Designing an antibody against acyl carrier protein

The target is acyl carrier protein from Pseudomonadota: MSAPLGAQEERAWLDAPGVRGMMSRLLVENFDVEPHSLYSQARLDEDLCLDSLELVDFGMMLESQSGIELDVRVLNLAITLGDLADLVEAAQEMHKGGR

The starting antibody Fv, with its heavy chain (HC) and light chain (LC) each numbered sequentially, is: VH: EVQLVQSGGDLVQPGGSLRLSCAVSGFEKRMKSMTWVRQAPGRGLEWVSLIYRAGKSKYADSVKGRFTISRDNSKNTLYLQMNSLRVEDTAVYYCARFGNSLRNNIVQNYWGQGTLVTVSS VL: DIQMTQSPSALSASVGDRVTITCQASQDIYSILNWYQQKPGKAPKLLIYDASKLHTGVPSRFSGGGSGTDFTFTISSLQPEDIATYYCHQLYRPPFTFGQGTKVELK

Predicted complex (target, then binder):
């Protein structure tokens, strides 16, 4: 039996440059997320098992590492890891372009 | 239906140690973040420590290096090991589970009944 | 760390009075702030969550408002059972700090 699809994608996330790699390392190091749970469709609450306090702490870490200010509503909009990564990446582009 | 039942409070001398316990019932299968809050006599609430599901923990500066939060998921029990106790650690200690309304969360707000720790010569 | 500053630290009021307590956060916490009531010898009880939302079973004379850094808590008509200490609590960023409390007493 081959590894689940999530396990196949975990290498791409852990080795990714930018936001995705940074998010992956933070999740593994600080929230005990299993590397096989690192895939775009992983749900933040059900698959990564983050509760609301962990999620705000994760948001704080994302701001610190990315050097941008994250609107807490970004955390409310994201259902999956991929969703959150896309929103953080978009916020980085707006920060660079608009200040 | 969620209940947090505390034990372990006592009178101890400065420099002493004490372990507080908080038994948790009525929770979902997945353990959630848990918190210790204290209240010195006649004073306000002070956040003390937080432990995440996976055991990573955070501490108030006033207790770092002296207090250790831990959990035993097989017993659904939260602990606070308090070492090198000082008179200013005298307080009622509450275990608690907080949530905010971020991300579809039902607002969770559960407190234990409190346990008194007195540090006195 | 986010500091939460409550005003006043104490007040005296008569039954039927309107009571207002304020809480100021040292940085933007959006609306992620709770208000608690604590009676002597009891654990705190949640009244208001998300700055303005009434928790289940809480009487409608309690209300909250504000966002960002400035928040208010109001009792529209003080009742004898409302004699307690009230706390604000931010749940936006660890450490999840409390205001210092406001003791409400009868005149």
């Amino acid at each position: 039996m081959s590894a689940p699809l999530g396990a196949q994608e975990e290498r791409a996330w852990l080795d990714a440059p930018g936001v995705r790699g940074m998010m992956s390392r933070l999740l593994v190091e600080n929230f005990d997320v299993e590397p096989h749970s690192l895939y775009s469709q992983a749900r933040l609450d059900e698959d990564l098992c983050l509760d609301s306090l962990e999620l705000v702490d994760f948001g704080m870490m994302l701001e610190s590492q990315s050097g941008i200010e994250l609107d807490v509503r970004v955390l409310n909009l994201a259902i999956t890891l991929g969703d959150l990564a896309d929103l953080v990446e978009a916020a980085q582009e707006m920060h660079k372009g608009g200040r | 239906e969620v209940q947090l039942v505390q034990s372990g409070g006592d009178l101890v001398q400065p420099g002493g140690s004490l372990r507080l316990s908080c038994a948790v019932s009525g929770f979902e299968k997945r353990m959630k973040s848990m918190t210790w809050v204290r209240q010195a006599p006649g004073r306000g609430l002070e956040w003390v420590s937080l432990i995440y599901r996976a055991g990573k923990s955070k501490y108030a500066d006033s207790v770092k290096g002296r207090f250790t939060i831990s959990r035993d998921n097989s017993k659904n029990t939260l602990y606070l090991q308090m070492n090198s106790l000082r008179v200013e650690d005298t307080a009622v200690y509450y275990c608690a589970r907080f949530g905010n309304s971020l991300r579809n969360n039902i607002v969770q707000n559960y407190w234990g009944q409190g346990t008194l720790v007195t540090v006195s010569s | 760390d986010i500091q939460m500053t409550q005003s006043p630290s104490a007040l005296s009021a008569s039954v039927g009075d309107r009571v207002t307590i304020t809480c100021q956060a040292s940085q933007d916490i959006y609306s992620i702030l709770n208000w608690y009531q604590q009676k002597p010898g009891k654990a705190p009880k949640l009244l208001i969550y998300d700055a303005s939302k009434l928790h289940t079973g809480v009487p409608s004379r309690f209300s909250g408002g504000g966002s960002g850094t400035d928040f208010t808590f109001t009792i529209s008509s003080l009742q004898p059972e409302d004699i307690a200490t009230y706390y604000c609590h931010q749940l936006y960023r660890p450490p999840f700090t409390f205001g210092q409390g406001t003791k409400v007493e009868l005149k």

Every structure and binding effect described here is a prediction, and none has been measured.

1. The first variant changes LC isoleucine 32 to leucine in CDR-L1, where the isoleucine only grazes target Val72. It is superior by the score and becomes the parent sequence, the best so far on which later changes are made. Leucine lightly touches both target Val56 and Val72, and HC Phe98 gains a contact with target Leu53, while HC Ser33 and Arg53 lose some packing. Leucine's shape may suit the two valines better.

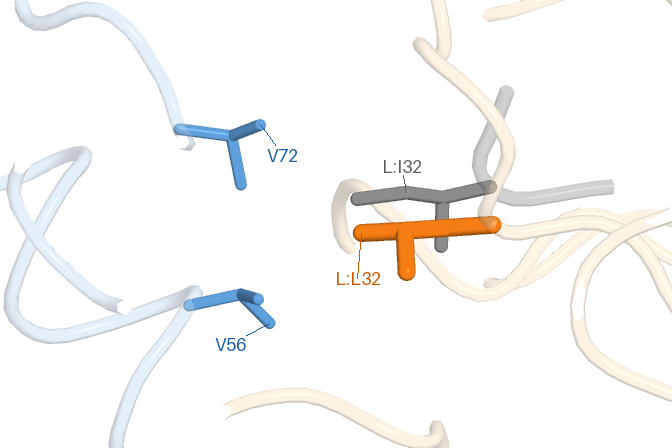
LC isoleucine 32 to leucine near target Val56 and Val72, with the old side chain gray, the new one orange and target residues blue. Throughout, dashed lines are the polar contacts of just the one model drawn; some don't hold up in repeat predictions, and the text doesn't count them.

2. Next come HC serine 33 to phenylalanine, lysine 58 to tyrosine and asparagine 100 to glutamine. Ser33 hydrogen-bonds to target Asp51, Lys58 forms a salt bridge with target Asp57, and Asn100 hydrogen-bonds to target Ser52. The combination is predicted to destabilize the complex greatly. No reliable pose emerges, perhaps because three polar contacts are disturbed at once.

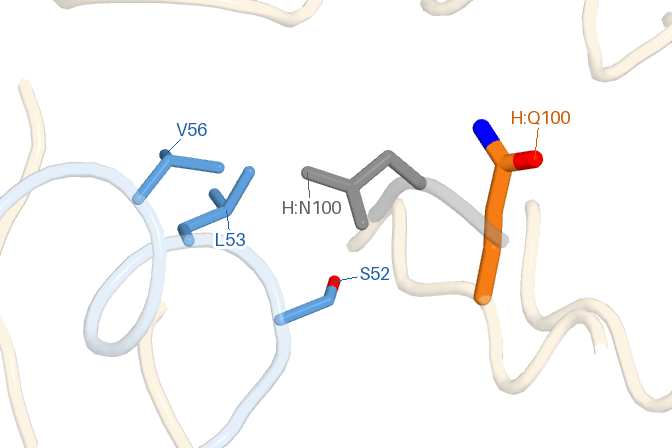
HC asparagine 100 to glutamine, overlaid on the parent pose near target Ser52, Leu53 and Val56.

3. This variant pairs HC alanine 54 to aspartate with leucine 102 to asparagine. Ala54 rests against target Asp32, and Leu102, in CDR-H3, against target Leu55, Val72, Leu75 and Asn76. By the score it is far inferior, and its placement is uncertain. Putting a negative charge beside an aspartate and a polar amide in a greasy patch could both hurt.

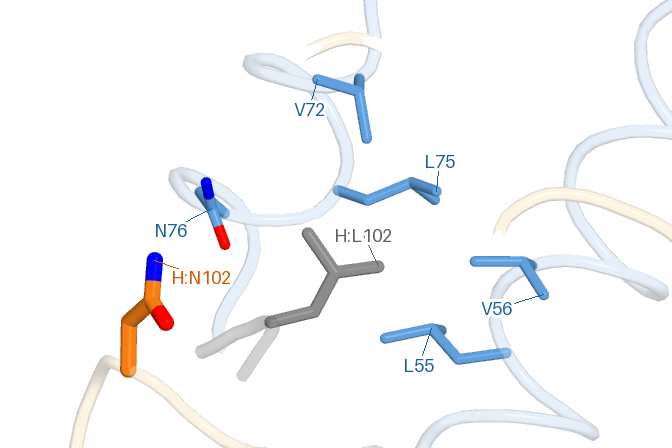
HC leucine 102 to asparagine, overlaid on the parent pose near target Leu55, Val72, Leu75 and Asn76.

4. HC leucine 102 to valine, at that same patch, comes with LC phenylalanine 96 to methionine, whose ring lies against target Leu53 and Val56. The score is about level, so the parent sequence stays. Valine merely brushes a different area around target Asp45 and Leu50, and methionine keeps only Leu53. A new salt bridge from HC Arg53 to target Glu54 may offset the lost packing.

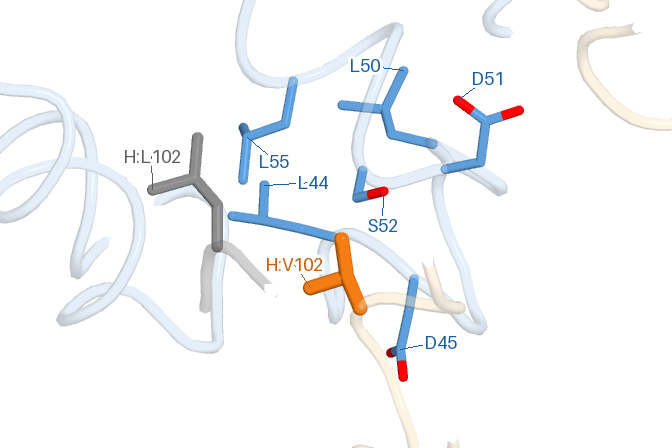
HC leucine 102 to valine near target Asp45, Leu50 and Leu55, with the parent overlaid on the new pose.

5. HC leucine 102 to valine now joins HC serine 33 to arginine and tyrosine 52 to glutamine. Ser33 bonds to target Asp51, while Tyr52 in CDR-H2 touches target Phe31 and Glu54 and hydrogen-bonds to Asp57. Strong destabilization is predicted, with no dependable pose. Since Val102 was tolerated in the previous variant, suspicion falls on the other two changes or on the combination.

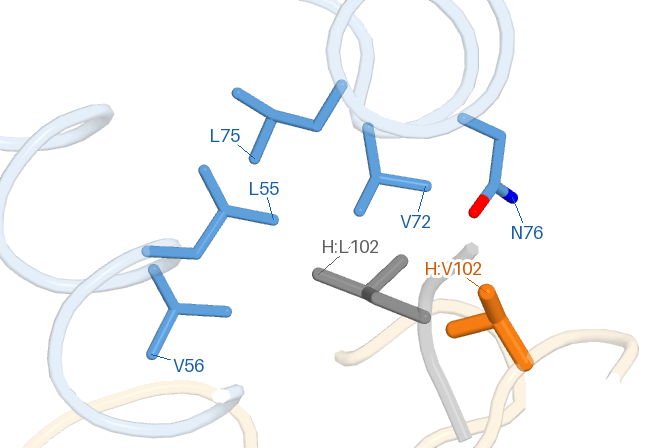
HC leucine 102 to valine, overlaid on the parent pose near target Leu55, Val72 and Leu75.

6. Two changes fall in CDR-H3: HC asparagine 100 to tyrosine and asparagine 105 to arginine. The first asparagine bonds to target Ser52, and the second just reaches target Asp45. The pair is predicted to stabilize the complex, and both are carried forward. In a shifted pose, Tyr100 keeps a backbone hydrogen bond to Ser52 and adds a bond to target Asn76, which Arg105 grazes. HC Lys32 gains a salt bridge with Asp45, though HC Tyr52 loses its bond to target Asp57. Tyrosine's reach may help, but neither change is tested alone.

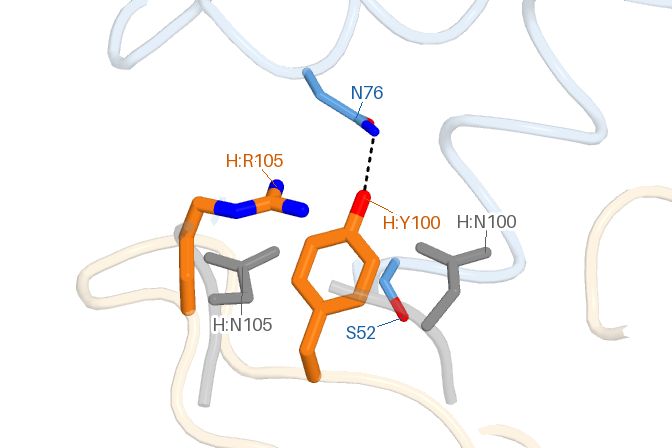
HC asparagine 100 to tyrosine and asparagine 105 to arginine near target Ser52 and Asn76, with the parent overlaid on the new pose.

7. HC arginine 53 to leucine alters a CDR-H2 residue that hydrogen-bonds to the backbone of target Phe31 and Cys49 and forms a salt bridge with Glu54. This single change is far inferior by the score. Leucine hardly reaches Cys49 and Glu54, and the bridge from HC Lys32 to target Asp45 also goes. The site appears to need arginine's long, positive, hydrogen-donating side chain.

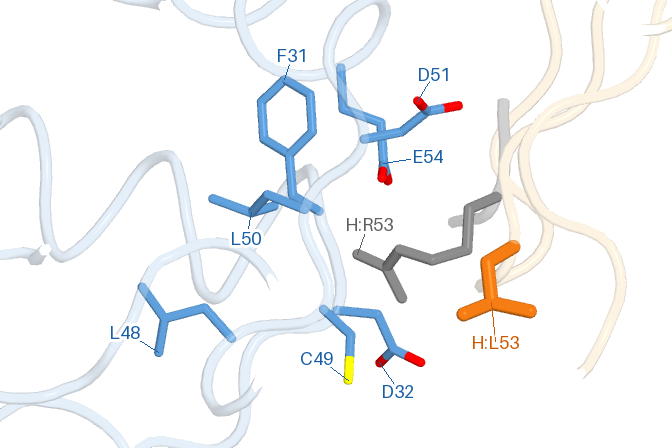
HC arginine 53 to leucine among target Phe31, Cys49 and Glu54.

8. Here the changes are HC serine 33 to methionine and arginine 105 to lysine. Ser33 bonds to target Asp51 and touches Leu53, whereas Arg105 only skims target Asn76. The prediction is a much less stable complex with no trustworthy pose. Losing the serine hydroxyl seems the likelier cause, as methionine offers the acidic surface no comparable polar partner.

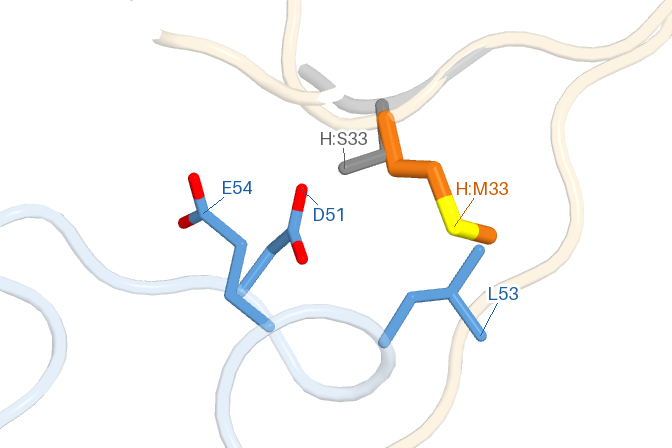
HC serine 33 to methionine, overlaid on the parent pose near target Asp51, Leu53 and Glu54.

9. HC arginine 53 to tyrosine is combined with HC leucine 102 to serine. Arg53 holds target Phe31, Cys49 and Glu54, and Leu102 in this parent lies against target Leu44, Asp45 and Leu50 through Ser52. The variant scores as far inferior. Tyrosine retains only packing against Cys49, and serine contacts only Asp45, through a hydrogen bond and packing. New bonds to target Glu46 apparently cannot replace the lost arginine network and leucine surface.

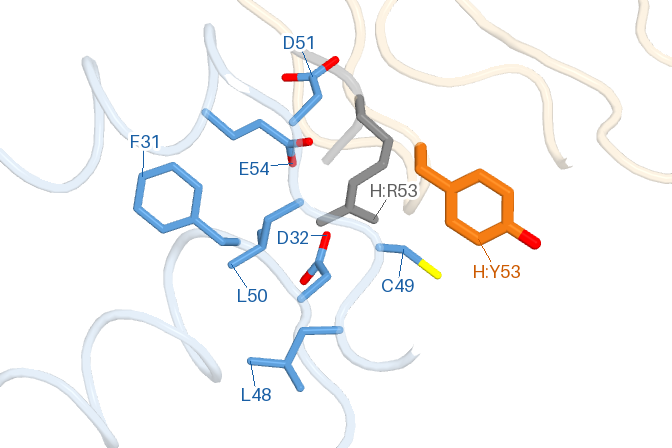
HC arginine 53 to tyrosine among target Phe31, Cys49 and Glu54.

10. This variant makes HC tyrosine 52 to phenylalanine, arginine 53 to aspartate and leucine 102 to aspartate. Tyr52 leans on target Leu53, Glu54 and Asp57, Arg53 pairs with Glu54, and Leu102 sits by target Asp45 and Asp51. Together they are predicted to destabilize the complex severely, leaving the pose unresolved. Repulsion is plausible, since both new aspartates would face acidic residues.

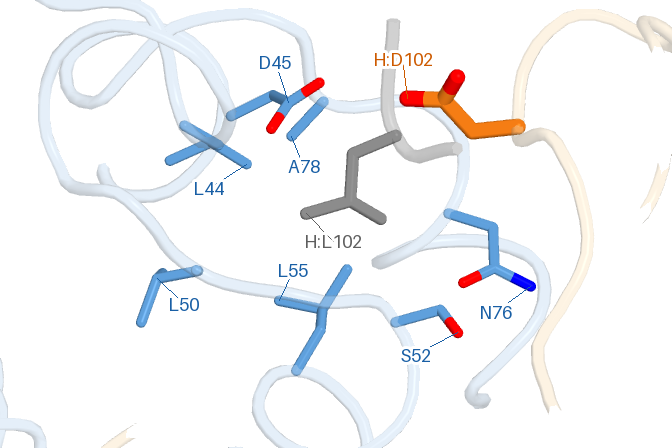
HC leucine 102 to aspartate, overlaid on the parent pose near target Leu44, Asp45 and Leu50.

11. HC lysine 32 to arginine accompanies HC valine 107 to leucine. Lys32, in CDR-H1, forms a salt bridge with target Asp45 and touches Asp51, while Val107 has no lasting target contact. Predicted stability is essentially unchanged, and neither change is kept. Arginine preserves the bridge and Leu107 stays off the target, suggesting that either positive side chain serves at position 32.

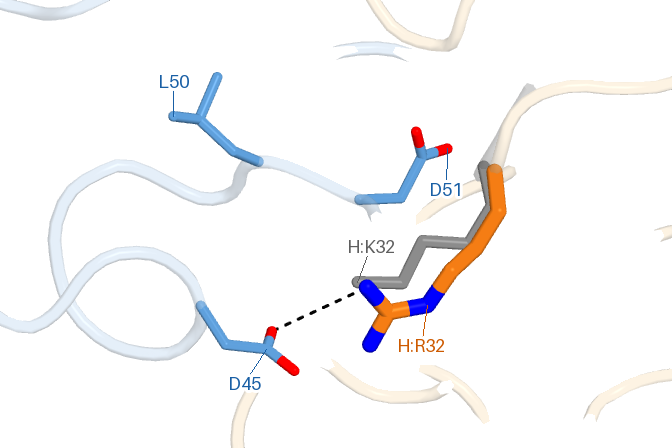
HC lysine 32 to arginine near target Asp45, Leu50 and Asp51.

12. HC leucine 50 to isoleucine modifies a CDR-H2 residue in faint contact with target Leu53. It is inferior by the score. Isoleucine touches Leu53 just as faintly, and elsewhere HC Ala54 loses a backbone bond to target Glu54 while other contacts form. The contacts do not clearly explain the drop.

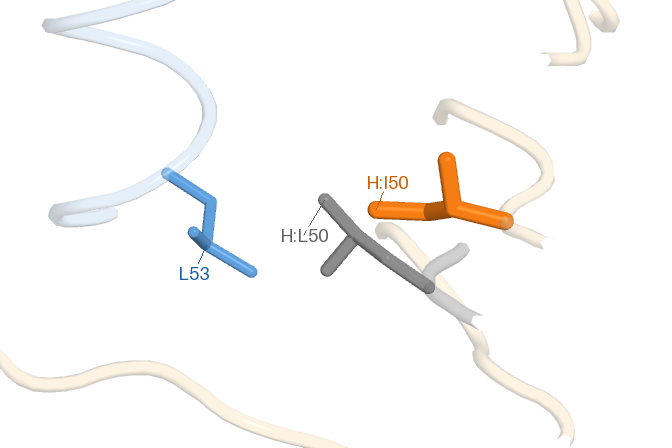
HC leucine 50 to isoleucine beside target Leu53.

13. HC tyrosine 100 to glycine is tried with LC tyrosine 92 to lysine. The HC tyrosine bonds to target Ser52 and Asn76, and the LC tyrosine covers target Val72. A large destabilization is predicted. Glycine only brushes target Asp51 and Ser52, lysine grazes target Val56, and the salt bridges from HC Lys32 and Arg53 disappear. Removing two rings probably loosens the fit broadly, though their shares cannot be separated.

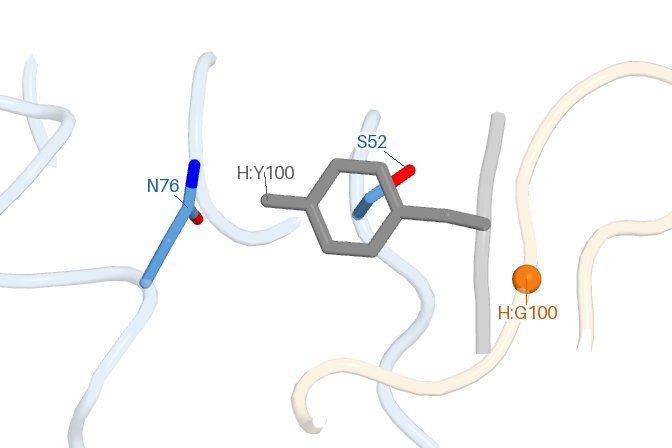
HC tyrosine 100 to glycine near target Ser52 and Asn76.

14. The changes here are HC serine 33 to arginine, alanine 54 to glutamine and arginine 105 to histidine. Ser33 bonds to target Asp51, Ala54 touches target Phe31 and bonds through its backbone to Glu54, and Arg105 skims target Asn76. The result is superior by the score and becomes the parent sequence. The pose moves: Arg33 forms a salt bridge with target Asp57, Gln54 lies against target Glu29 and Asn30 and hydrogen-bonds to Asp32, and His105 has no steady contact. Positive and neutral polar groups plausibly suit these acids. Arg33 also appeared in variant 5, so its value may depend on its neighbors, such as HC Tyr52, which is retained here and now meets target Met61.

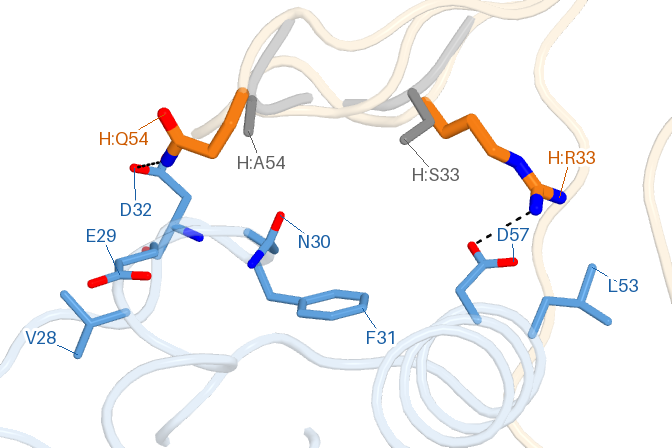
HC alanine 54 to glutamine and serine 33 to arginine near target Glu29, Asn30, Asp32 and Asp57, with the parent overlaid on the new pose.

15. HC histidine 105 to arginine changes a residue with no persistent target contact. The score hardly moves, and histidine stays. Arginine also makes no steady contact, which suggests that the previous gain comes from position 33, position 54 or both.

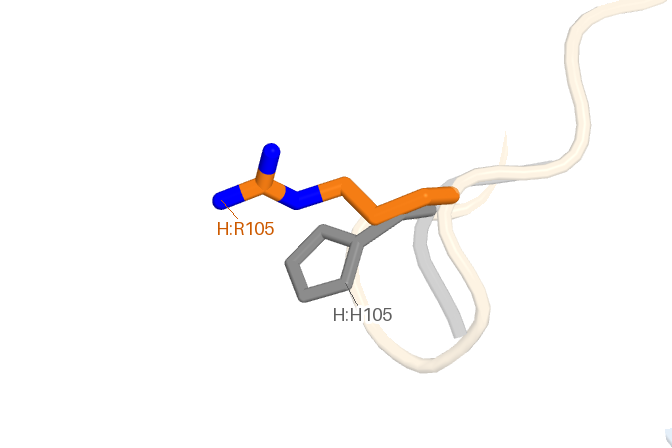
HC histidine 105 to arginine, with no target residue close enough to be drawn.

The best design is variant 14, which is far superior to the start by the score and has a confidently predicted interface. It carries LC Leu32 and HC Arg33, Gln54, Tyr100 and His105: VH: EVQLVQSGGDLVQPGGSLRLSCAVSGFEKRMKRMTWVRQAPGRGLEWVSLIYRQGKSKYADSVKGRFTISRDNSKNTLYLQMNSLRVEDTAVYYCARFGYSLRNHIVQNYWGQGTLVTVSS VL: DIQMTQSPSALSASVGDRVTITCQASQDIYSLLNWYQQKPGKAPKLLIYDASKLHTGVPSRFSGGGSGTDFTFTISSLQPEDIATYYCHQLYRPPFTFGQGTKVELK

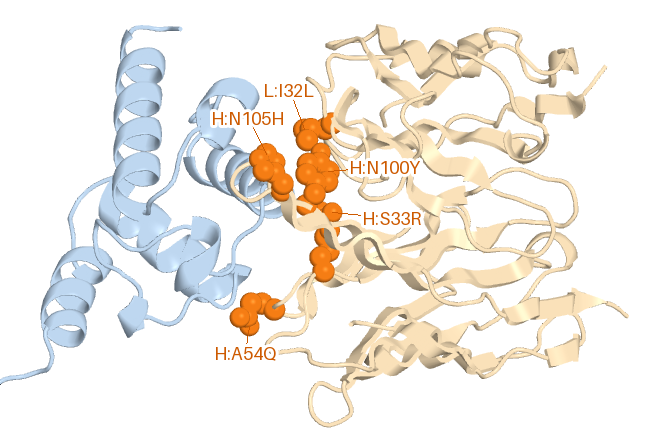
The final complex, with the target pale blue, the antibody pale orange and side chains that differ from the start as orange spheres.

The predictions favor a binder that meets this target's acids with positive side chains. HC Arg53 has the clearest support, pairing with target Glu54 and bonding to the Cys49 backbone. In the final model, HC Lys32 also pairs with target Glu54, HC Arg33 with Asp57, HC Arg103 with Asp45 and LC Arg93 with Glu63. Neutral polar HC Gln54 supplies a hydrogen bond to target Asp32.

Between the charges, the models favor aromatic and aliphatic side chains. HC Tyr100 covers target Ser52 and Leu53, HC Tyr52 meets target Met61, and LC Tyr30, Leu32 and Tyr92 together cover target Val56 and Val72. HC position 102 seems best kept hydrophobic, and HC position 50 prefers leucine to isoleucine, while HC position 105 accepts histidine or arginine.

The predictions argue against replacing HC Arg53. They also disfavor aspartates facing the target's acids, bulky nonpolar residues at HC position 33, polar residues at HC position 102 and removal of the interface tyrosines, although those warnings all rest on variants with several changes at once.